Student: The target is a plasmid stabilization protein from Anaerolineae. Where is the site?

Tutor: It spans helices, a strand and loops toward the N-terminus. All structures and binding effects here are computed, not measured.

Student: The target sequence is: MGYYNIEVDKEVCKDIRRLPGSIRQRVWKAIRSLENNITPHNSKELDTEKAGIQLDADSKLYRIRIGVWRIIYFVEEDYQQVSVLGVRKRPPYQYDDLKKLFDRIQ

The starting binder, a nanobody numbered sequentially along its chain, is: EVQLVESGGGLVQPGGSLRLSCAASDYISDFLSVGWYRQAPGKGREFVAAIIFDFDTKYADSVKGRFTISRDNSKNTVYLQMNSLRAEDTAVYYCAASLSVSSPPDYWGQGTQVTVSS

The two are predicted to dock like this:
């Protein structure tokens, strides 16, 4: 298991800046830690089939839970790459929302 | 196209001060981080300082306590205030912007020369 390159696009940067007080810092810390551990204890793999998302081999969609907030991120193992797709409040996720987040990075 | 333009370099005596500016063509708030690297003759580029979002700053150990990074979103500009300059600070200083945590910066300016000499 090697180190992962973490990409956060400008729209996600804007979303993170708008988070309440200490949540913003906790979210950023969690994102930074993905470099060393793409599946921390508070992560969960998301069901991409139900969201209508077709993934390449060795690619997976995850979320990290921080209070009522979820960090949605996409892992491409072949490239050692993590892409942060967005930050959302509480489950259940709407499947079209997940697809929109994923399509934005394609 | 993202463009980063540095200014404020020059010749200064040891112990002196300079302030570097980096103006961006896109909003600097759209990047994960904006910061400064430097390259002395015959050496590789080295990290100097960065501001991440609006709350996290990082500095190389060699400049801690002497340099201060800041940004002004209304002017779309990042500043590097350099105090107590030393000869070893002589370098071309590059503004750089990143979309990632662990990779080299994605965008680079053309650089501004800082020369500290007696």
């Amino acid at each position: 298991m090697g180190y992962y390159n973490i990409e956060v696009d400008k729209e996600v940067c804007k979303d993170i800046r708008r988070l309440p007080g200490s949540i913003r810092q906790r979210v950023w810390k969690a994102i930074r830690s993905l470099e060393n551990n793409i599946t921390p204890h508070n992560s969960k793999e998301l069901d991409t089939e139900k969201a209508g998302i077709q993934l390449d081999a060795d690619s997976k969609l995850y979320r990290i839970r921080i209070g009522v907030w979820r960090i949605i991120y996409f892992v491409e193992e072949d490239y050692q790459q993590v892409s942060v797709l967005g930050v959302r409040k509480r489950p259940p996720y709407q499947y079209d929302d997940l697809k929109k987040l994923f399509d934005r990075i394609q | 196209e993202v463009q980063l333009v540095e200014s404020g370099g020059g010749l200064v005596q040891p112990g002196g001060s300079l302030r570097l500016s980096c103006a961006a063509s896109d909003y600097i708030s759209d990047f994960l981080s904006v910061g400064w690297y430097r390259q002395a003759p015959g050496k590789g580029r080295e990290f100097v300082a960065a501001i991440i979002f609006d709350f996290d700053t990082k500095y190389a150990d060699s400049v801690k306590g002497r340099f201060t990074i800041s940004r002004d979103n209304s002017k779309n500009t990042v500043y590097l205030q350099m105090n107590s300059l030393r000869a070893e600070d002589t370098a071309v200083y590059y503004c750089a912007a990143s979309l990632s945590v662990s990779s080299p910066p994605d965008y680079w300016g053309q650089g501004t020369q800082v020369t500290v000499s007696s």

Suppose I claim that changing the binder's phenylalanine 53 to valine impairs recognition. True?

Tutor: True, by prediction. Phe53, in CDR2, rests against the target's Cys13, Ile16, Arg17 and Trp28. With valine there is no reliable binding pose, perhaps because it is too small for that surface.

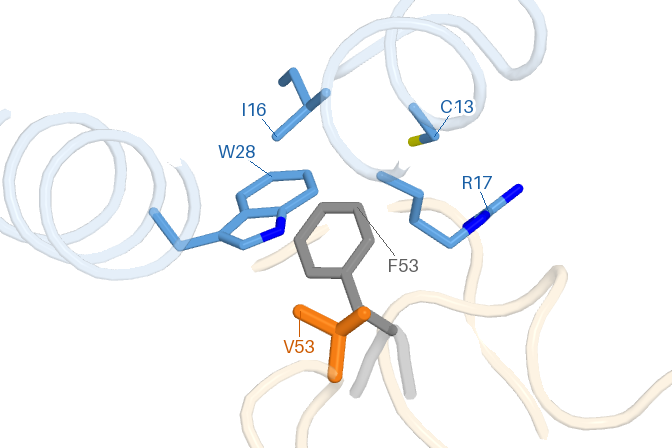
Phenylalanine 53 to valine near target Cys13, Ile16, Arg17 and Trp28, with the old side chain gray, the new orange and target residues blue. These views use one predicted model apiece and draw its polar contacts as dashes; the text follows the consensus of the predictions, so the two can differ.

Student: What would you expect from leucine 99 to tyrosine, serine 102 to asparagine and serine 103 to glycine, all in CDR3?

Tutor: Probably stronger binding. The old residues hardly engage the target. Now Tyr99 pairs backbones with its Val8 and leans on Lys10, Asn102 hydrogen-bonds to Tyr4's backbone, and both Asn102 and Gly103 make backbone hydrogen bonds with Asn5. Better pairing along the target's strand may explain the gain, which belongs to the changes jointly. This mutant becomes the parent sequence.

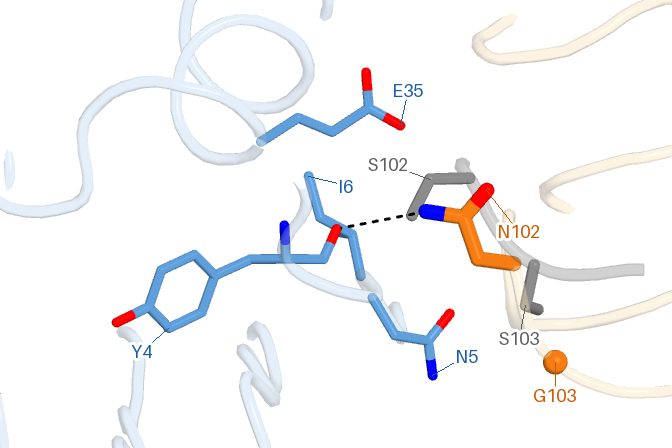
Serine 102 to asparagine and serine 103 to glycine beside target Tyr4, Asn5 and Ile6.

Student: How would you describe the impact of phenylalanine 53 to valine in this background?

Tutor: Strongly negative, most likely. The ring now lies against the target's Trp28, Ile31 and Arg32, and valine again leaves the binder's placement uncertain.

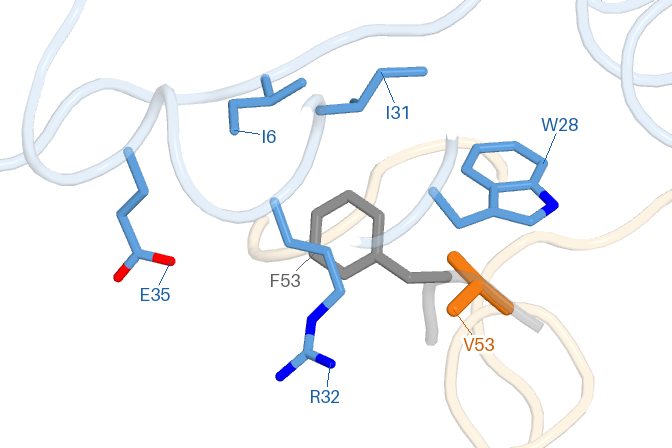
Phenylalanine 53 to valine near target Trp28, Ile31 and Arg32.

Student: Would isoleucine 52 to phenylalanine, in CDR2, mature affinity?

Tutor: No, predicted affinity erodes. Ile52 has no consistent contact here, whereas Phe52 reaches the target's Trp28 and Arg32. But the binder's Phe53 loses Ile31 and Arg32, and its Phe55 loses Trp28, so the extra ring may displace its neighbours.

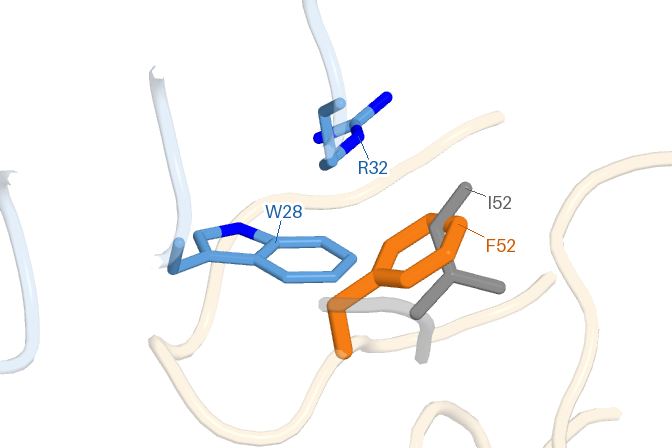
Isoleucine 52 to phenylalanine beside target Trp28 and Arg32.

Student: If phenylalanine 55 to glycine and tyrosine 99 to leucine were the only differences from the parent sequence, would binding stay the same?

Tutor: No, it is expected to decrease. Glycine gives up Phe55's packing on the target's Trp28 and Lys29, while Leu99 keeps tyrosine's contacts with Val8 and Lys10. That points toward the missing CDR2 ring, though neither change is isolated.

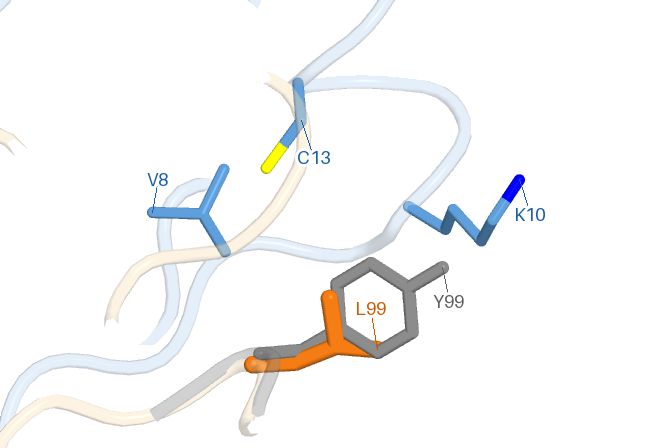
Tyrosine 99 to leucine near target Val8 and Lys10.

Student: What does aspartate 56 to arginine, in CDR2, do to the strength of the complex?

Tutor: It weakens it greatly in the model. Asp56 forms a salt bridge with the target's Arg32. Arginine would put like charges together, and no convincing arrangement emerges.

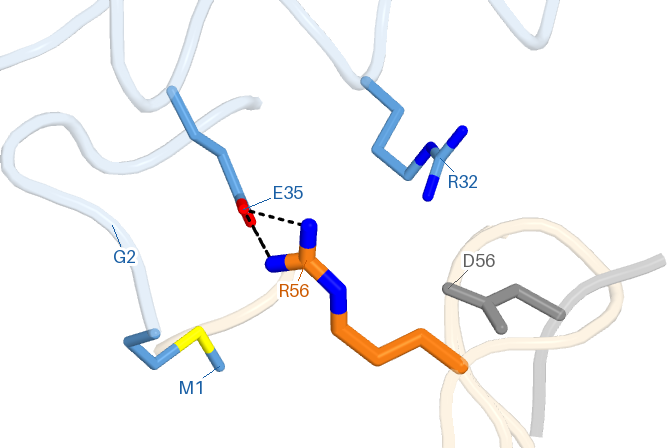
Aspartate 56 to arginine near target Arg32 and Glu35.

Student: Valine 101 to isoleucine, in CDR3, would impair recognition. True?

Tutor: Not true; predicted recognition improves. Isoleucine keeps valine's backbone pairing with the target's Ile6 and adds packing on Ile6 and Trp28, plausibly through its extra carbon. The binder's Ile52 also regains Trp28, and Phe53 shifts toward Ile16 and Arg17. This is the new parent sequence.

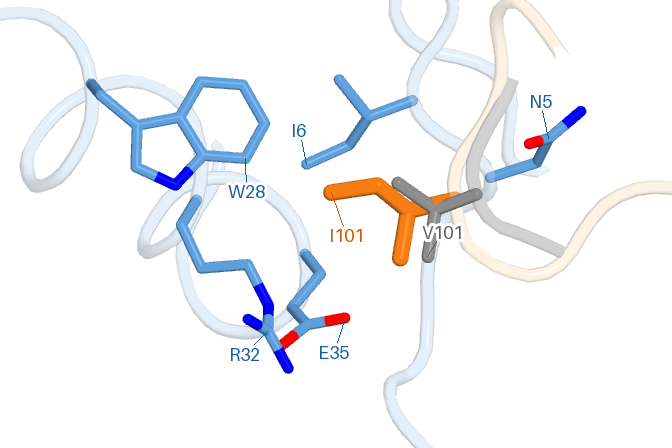
Valine 101 to isoleucine beside target Ile6 and Trp28.

Student: What would you expect from isoleucine 52 to phenylalanine now?

Tutor: Probably much weaker binding. Ile52's contact with the target's Trp28 disappears, and the ring only grazes Arg32. In CDR1, Asp30 also trades its salt bridge with the target's Lys10 for one with Arg17. Again, the bulk seems to unsettle other contacts.

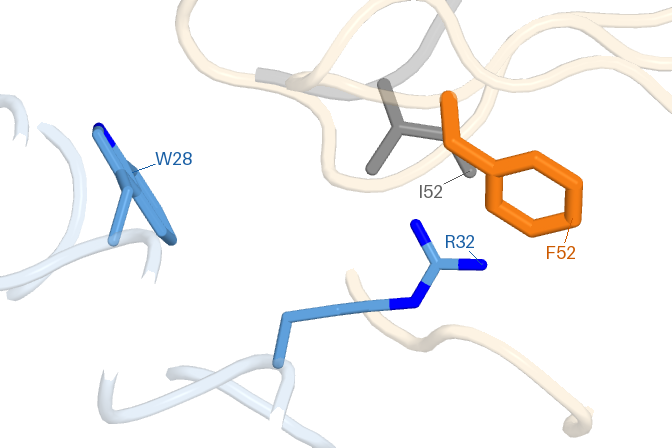
Isoleucine 52 to phenylalanine near target Trp28 and Arg32.

Student: And the impact of phenylalanine 53 to isoleucine?

Tutor: Very negative, most likely. Phe53 spans the target's Ile16, Arg17, Arg24 and Trp28; isoleucine reaches just Trp28 and Arg32. The binder's Leu32 also loses Cys13. Being hydrophobic is apparently not enough without the broad ring.

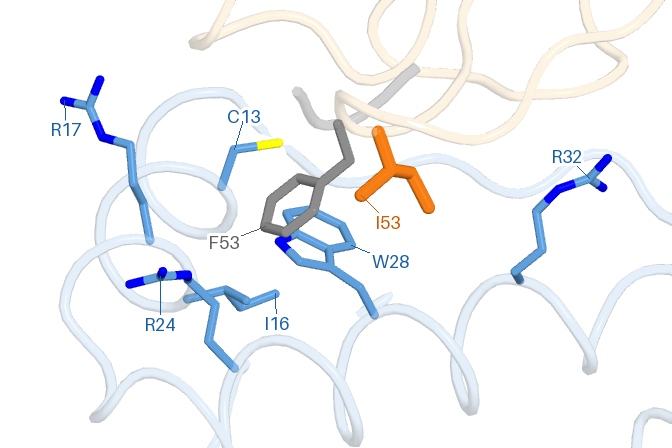
Phenylalanine 53 to isoleucine among target Ile16, Arg17, Arg24, Trp28 and Arg32.

Student: Would phenylalanine 53 to valine mature affinity in this parent sequence?

Tutor: No, computed affinity erodes sharply. This time there is a pose, but valine retains only the target's Trp28 from the ring's partners, which fits the need for a larger side chain.

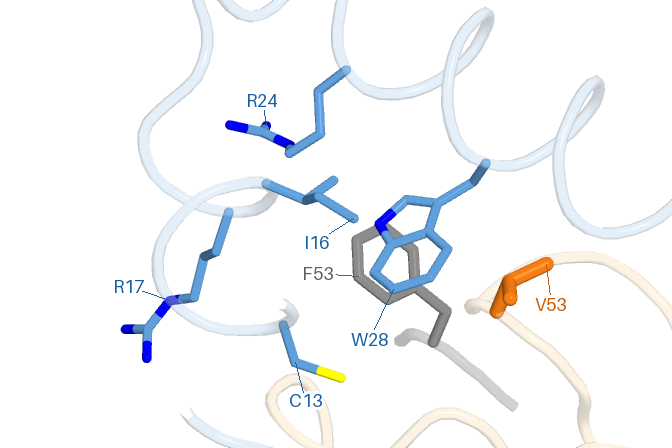
Phenylalanine 53 to valine near target Ile16, Arg17, Arg24 and Trp28.

Student: With just serine 29 to aspartate, in CDR1, and isoleucine 52 to phenylalanine, would binding stay the same?

Tutor: No, it is predicted to fall steeply. The parent sequence has a backbone hydrogen bond between Ser29 and the target's Arg17, and Ile52 against Trp28. The mutant has no trustworthy pose. Phe52 already does badly alone, so Asp29's effect is unclear.

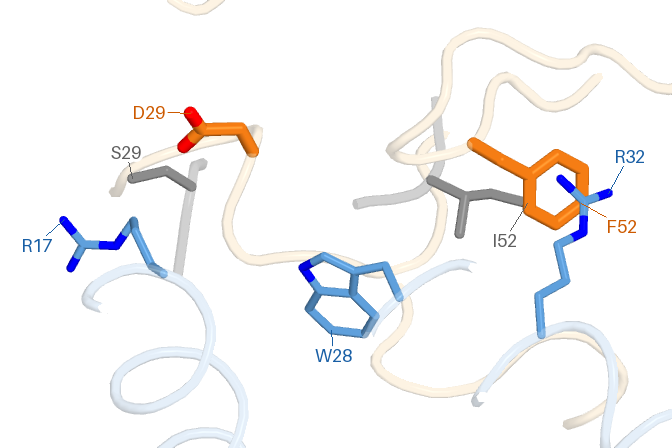
Serine 29 to aspartate and isoleucine 52 to phenylalanine near target Arg17, Trp28 and Arg32.

Student: What do aspartate 30 to tyrosine, asparagine 102 to histidine and glycine 103 to glutamine do to the complex?

Tutor: They weaken it markedly, by prediction. Tyr30 lies against the target's Lys10 and Lys14 but cannot keep aspartate's salt bridge to Lys10. His102 still hydrogen-bonds to Glu35 and gains Asn5, but loses Tyr4's backbone. Gln103 packs against Asn5 where glycine made a backbone hydrogen bond. Any of these polar losses could contribute.

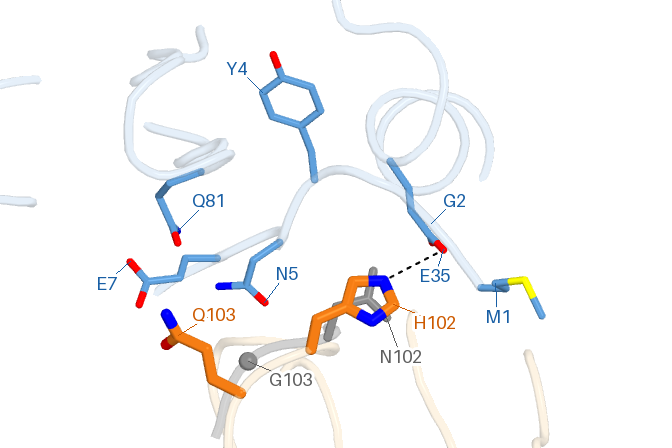
Asparagine 102 to histidine and glycine 103 to glutamine near target Tyr4, Asn5 and Glu35.

Student: Phenylalanine 53 to arginine with serine 100 to tyrosine would impair recognition. True?

Tutor: True, severely so in the prediction. Ser100, in CDR3, normally touches the target's Glu7, but this mutant cannot be placed with confidence. Swapping Phe53's ring for a positive charge near the target's Arg17 and Arg24 is a plausible cause, although Tyr100 may contribute.

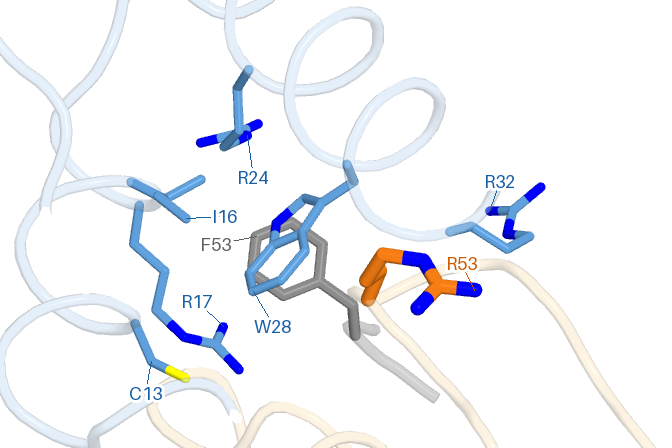
Phenylalanine 53 to arginine near target Ile16, Arg17, Arg24 and Trp28.

Student: What would you expect from aspartate 56 to asparagine?

Tutor: Probably far weaker binding. Asp56 here hydrogen-bonds to the target's Trp28 besides its salt bridge with Arg32. Asparagine is similar in shape but neutral, and gives no dependable pose. Together with the arginine mutant, that suggests the negative charge itself matters.

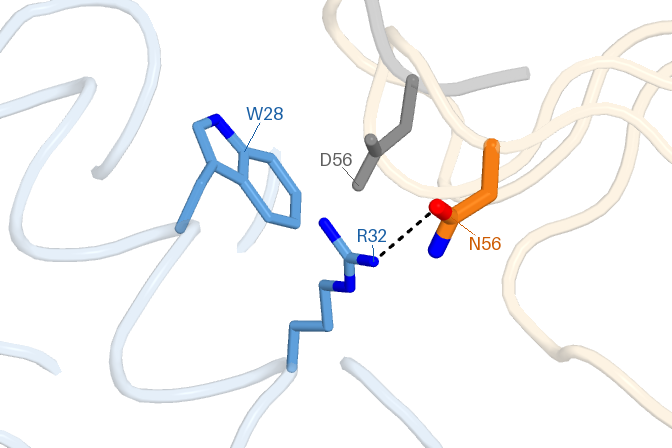
Aspartate 56 to asparagine beside target Trp28 and Arg32.

Student: How would you describe the impact of lysine 58 to arginine with isoleucine 101 to threonine?

Tutor: Strongly positive, most likely. Lys58, in CDR2, has no lasting contact, whereas Arg58 forms a salt bridge with the target's Glu35. Thr101 gives up Trp28 but keeps the backbone pairing and packing with Ile6, adding hydrogen bonds to Asn5 and to Ile6's backbone. Threonine is branched like valine and isoleucine, with a hydroxyl that may suit the strand's polar edge. The credit cannot be divided, and both changes enter the parent sequence.

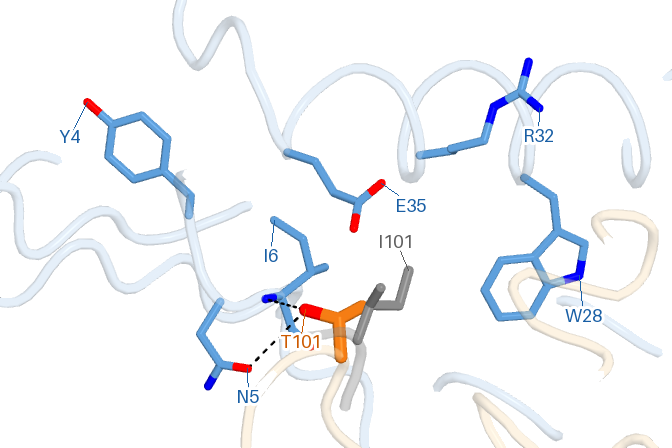
Isoleucine 101 to threonine beside target Asn5, Ile6 and Trp28.

Student: Would leucine 32 to phenylalanine, serine 100 to arginine and asparagine 102 to aspartate mature affinity?

Tutor: No, modelled affinity erodes substantially. In CDR1, Phe32 keeps leucine's contacts with the target's Val8 and Trp28. Arg100 touches Glu7 as serine does, with no salt bridge. Asp102 still bonds to Asn5 but loses Met1 and Gly2's backbone, and neighbouring Thr101 loses its hydrogen bonds with Asn5. That disrupted network may be responsible, though no single change can be blamed.

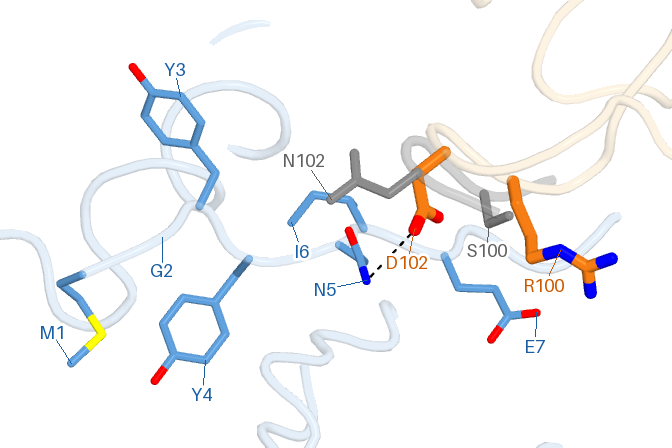
Serine 100 to arginine and asparagine 102 to aspartate near target Met1, Gly2, Asn5 and Glu7.

Student: Which design is best overall?

Tutor: The one carrying Arg58, Tyr99, Thr101, Asn102 and Gly103, predicted to bind far better than the start, with a confidently modelled interface: EVQLVESGGGLVQPGGSLRLSCAASDYISDFLSVGWYRQAPGKGREFVAAIIFDFDTRYADSVKGRFTISRDNSKNTVYLQMNSLRAEDTAVYYCAASYSTNGPPDYWGQGTQVTVSS

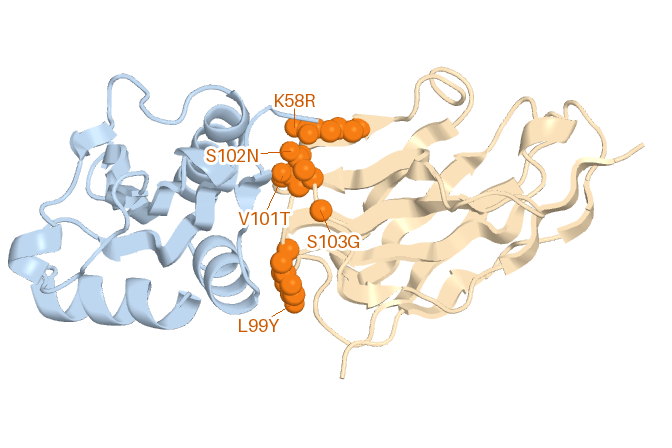
The final complex, target pale blue and binder pale orange, with side chains that differ from the start as orange spheres.

Student: So what does this target want from a binder?

Tutor: The predictions favor aromatic rings at binder positions 53 and probably 55, against the target's Trp28 helix, with aspartate 56 meeting Arg32 and arginine 58 meeting Glu35. They favor a CDR3 that hydrogen-bonds along the target from Gly2 to Val8, best achieved here with Tyr99, Thr101, Asn102 and Gly103 together. In CDR1, the best design pairs Asp26 and Asp30 with the target's Lys10 and Arg17. They disfavor smaller aliphatic side chains at 53, phenylalanine at 52, and neutralizing or reversing the charge at 56.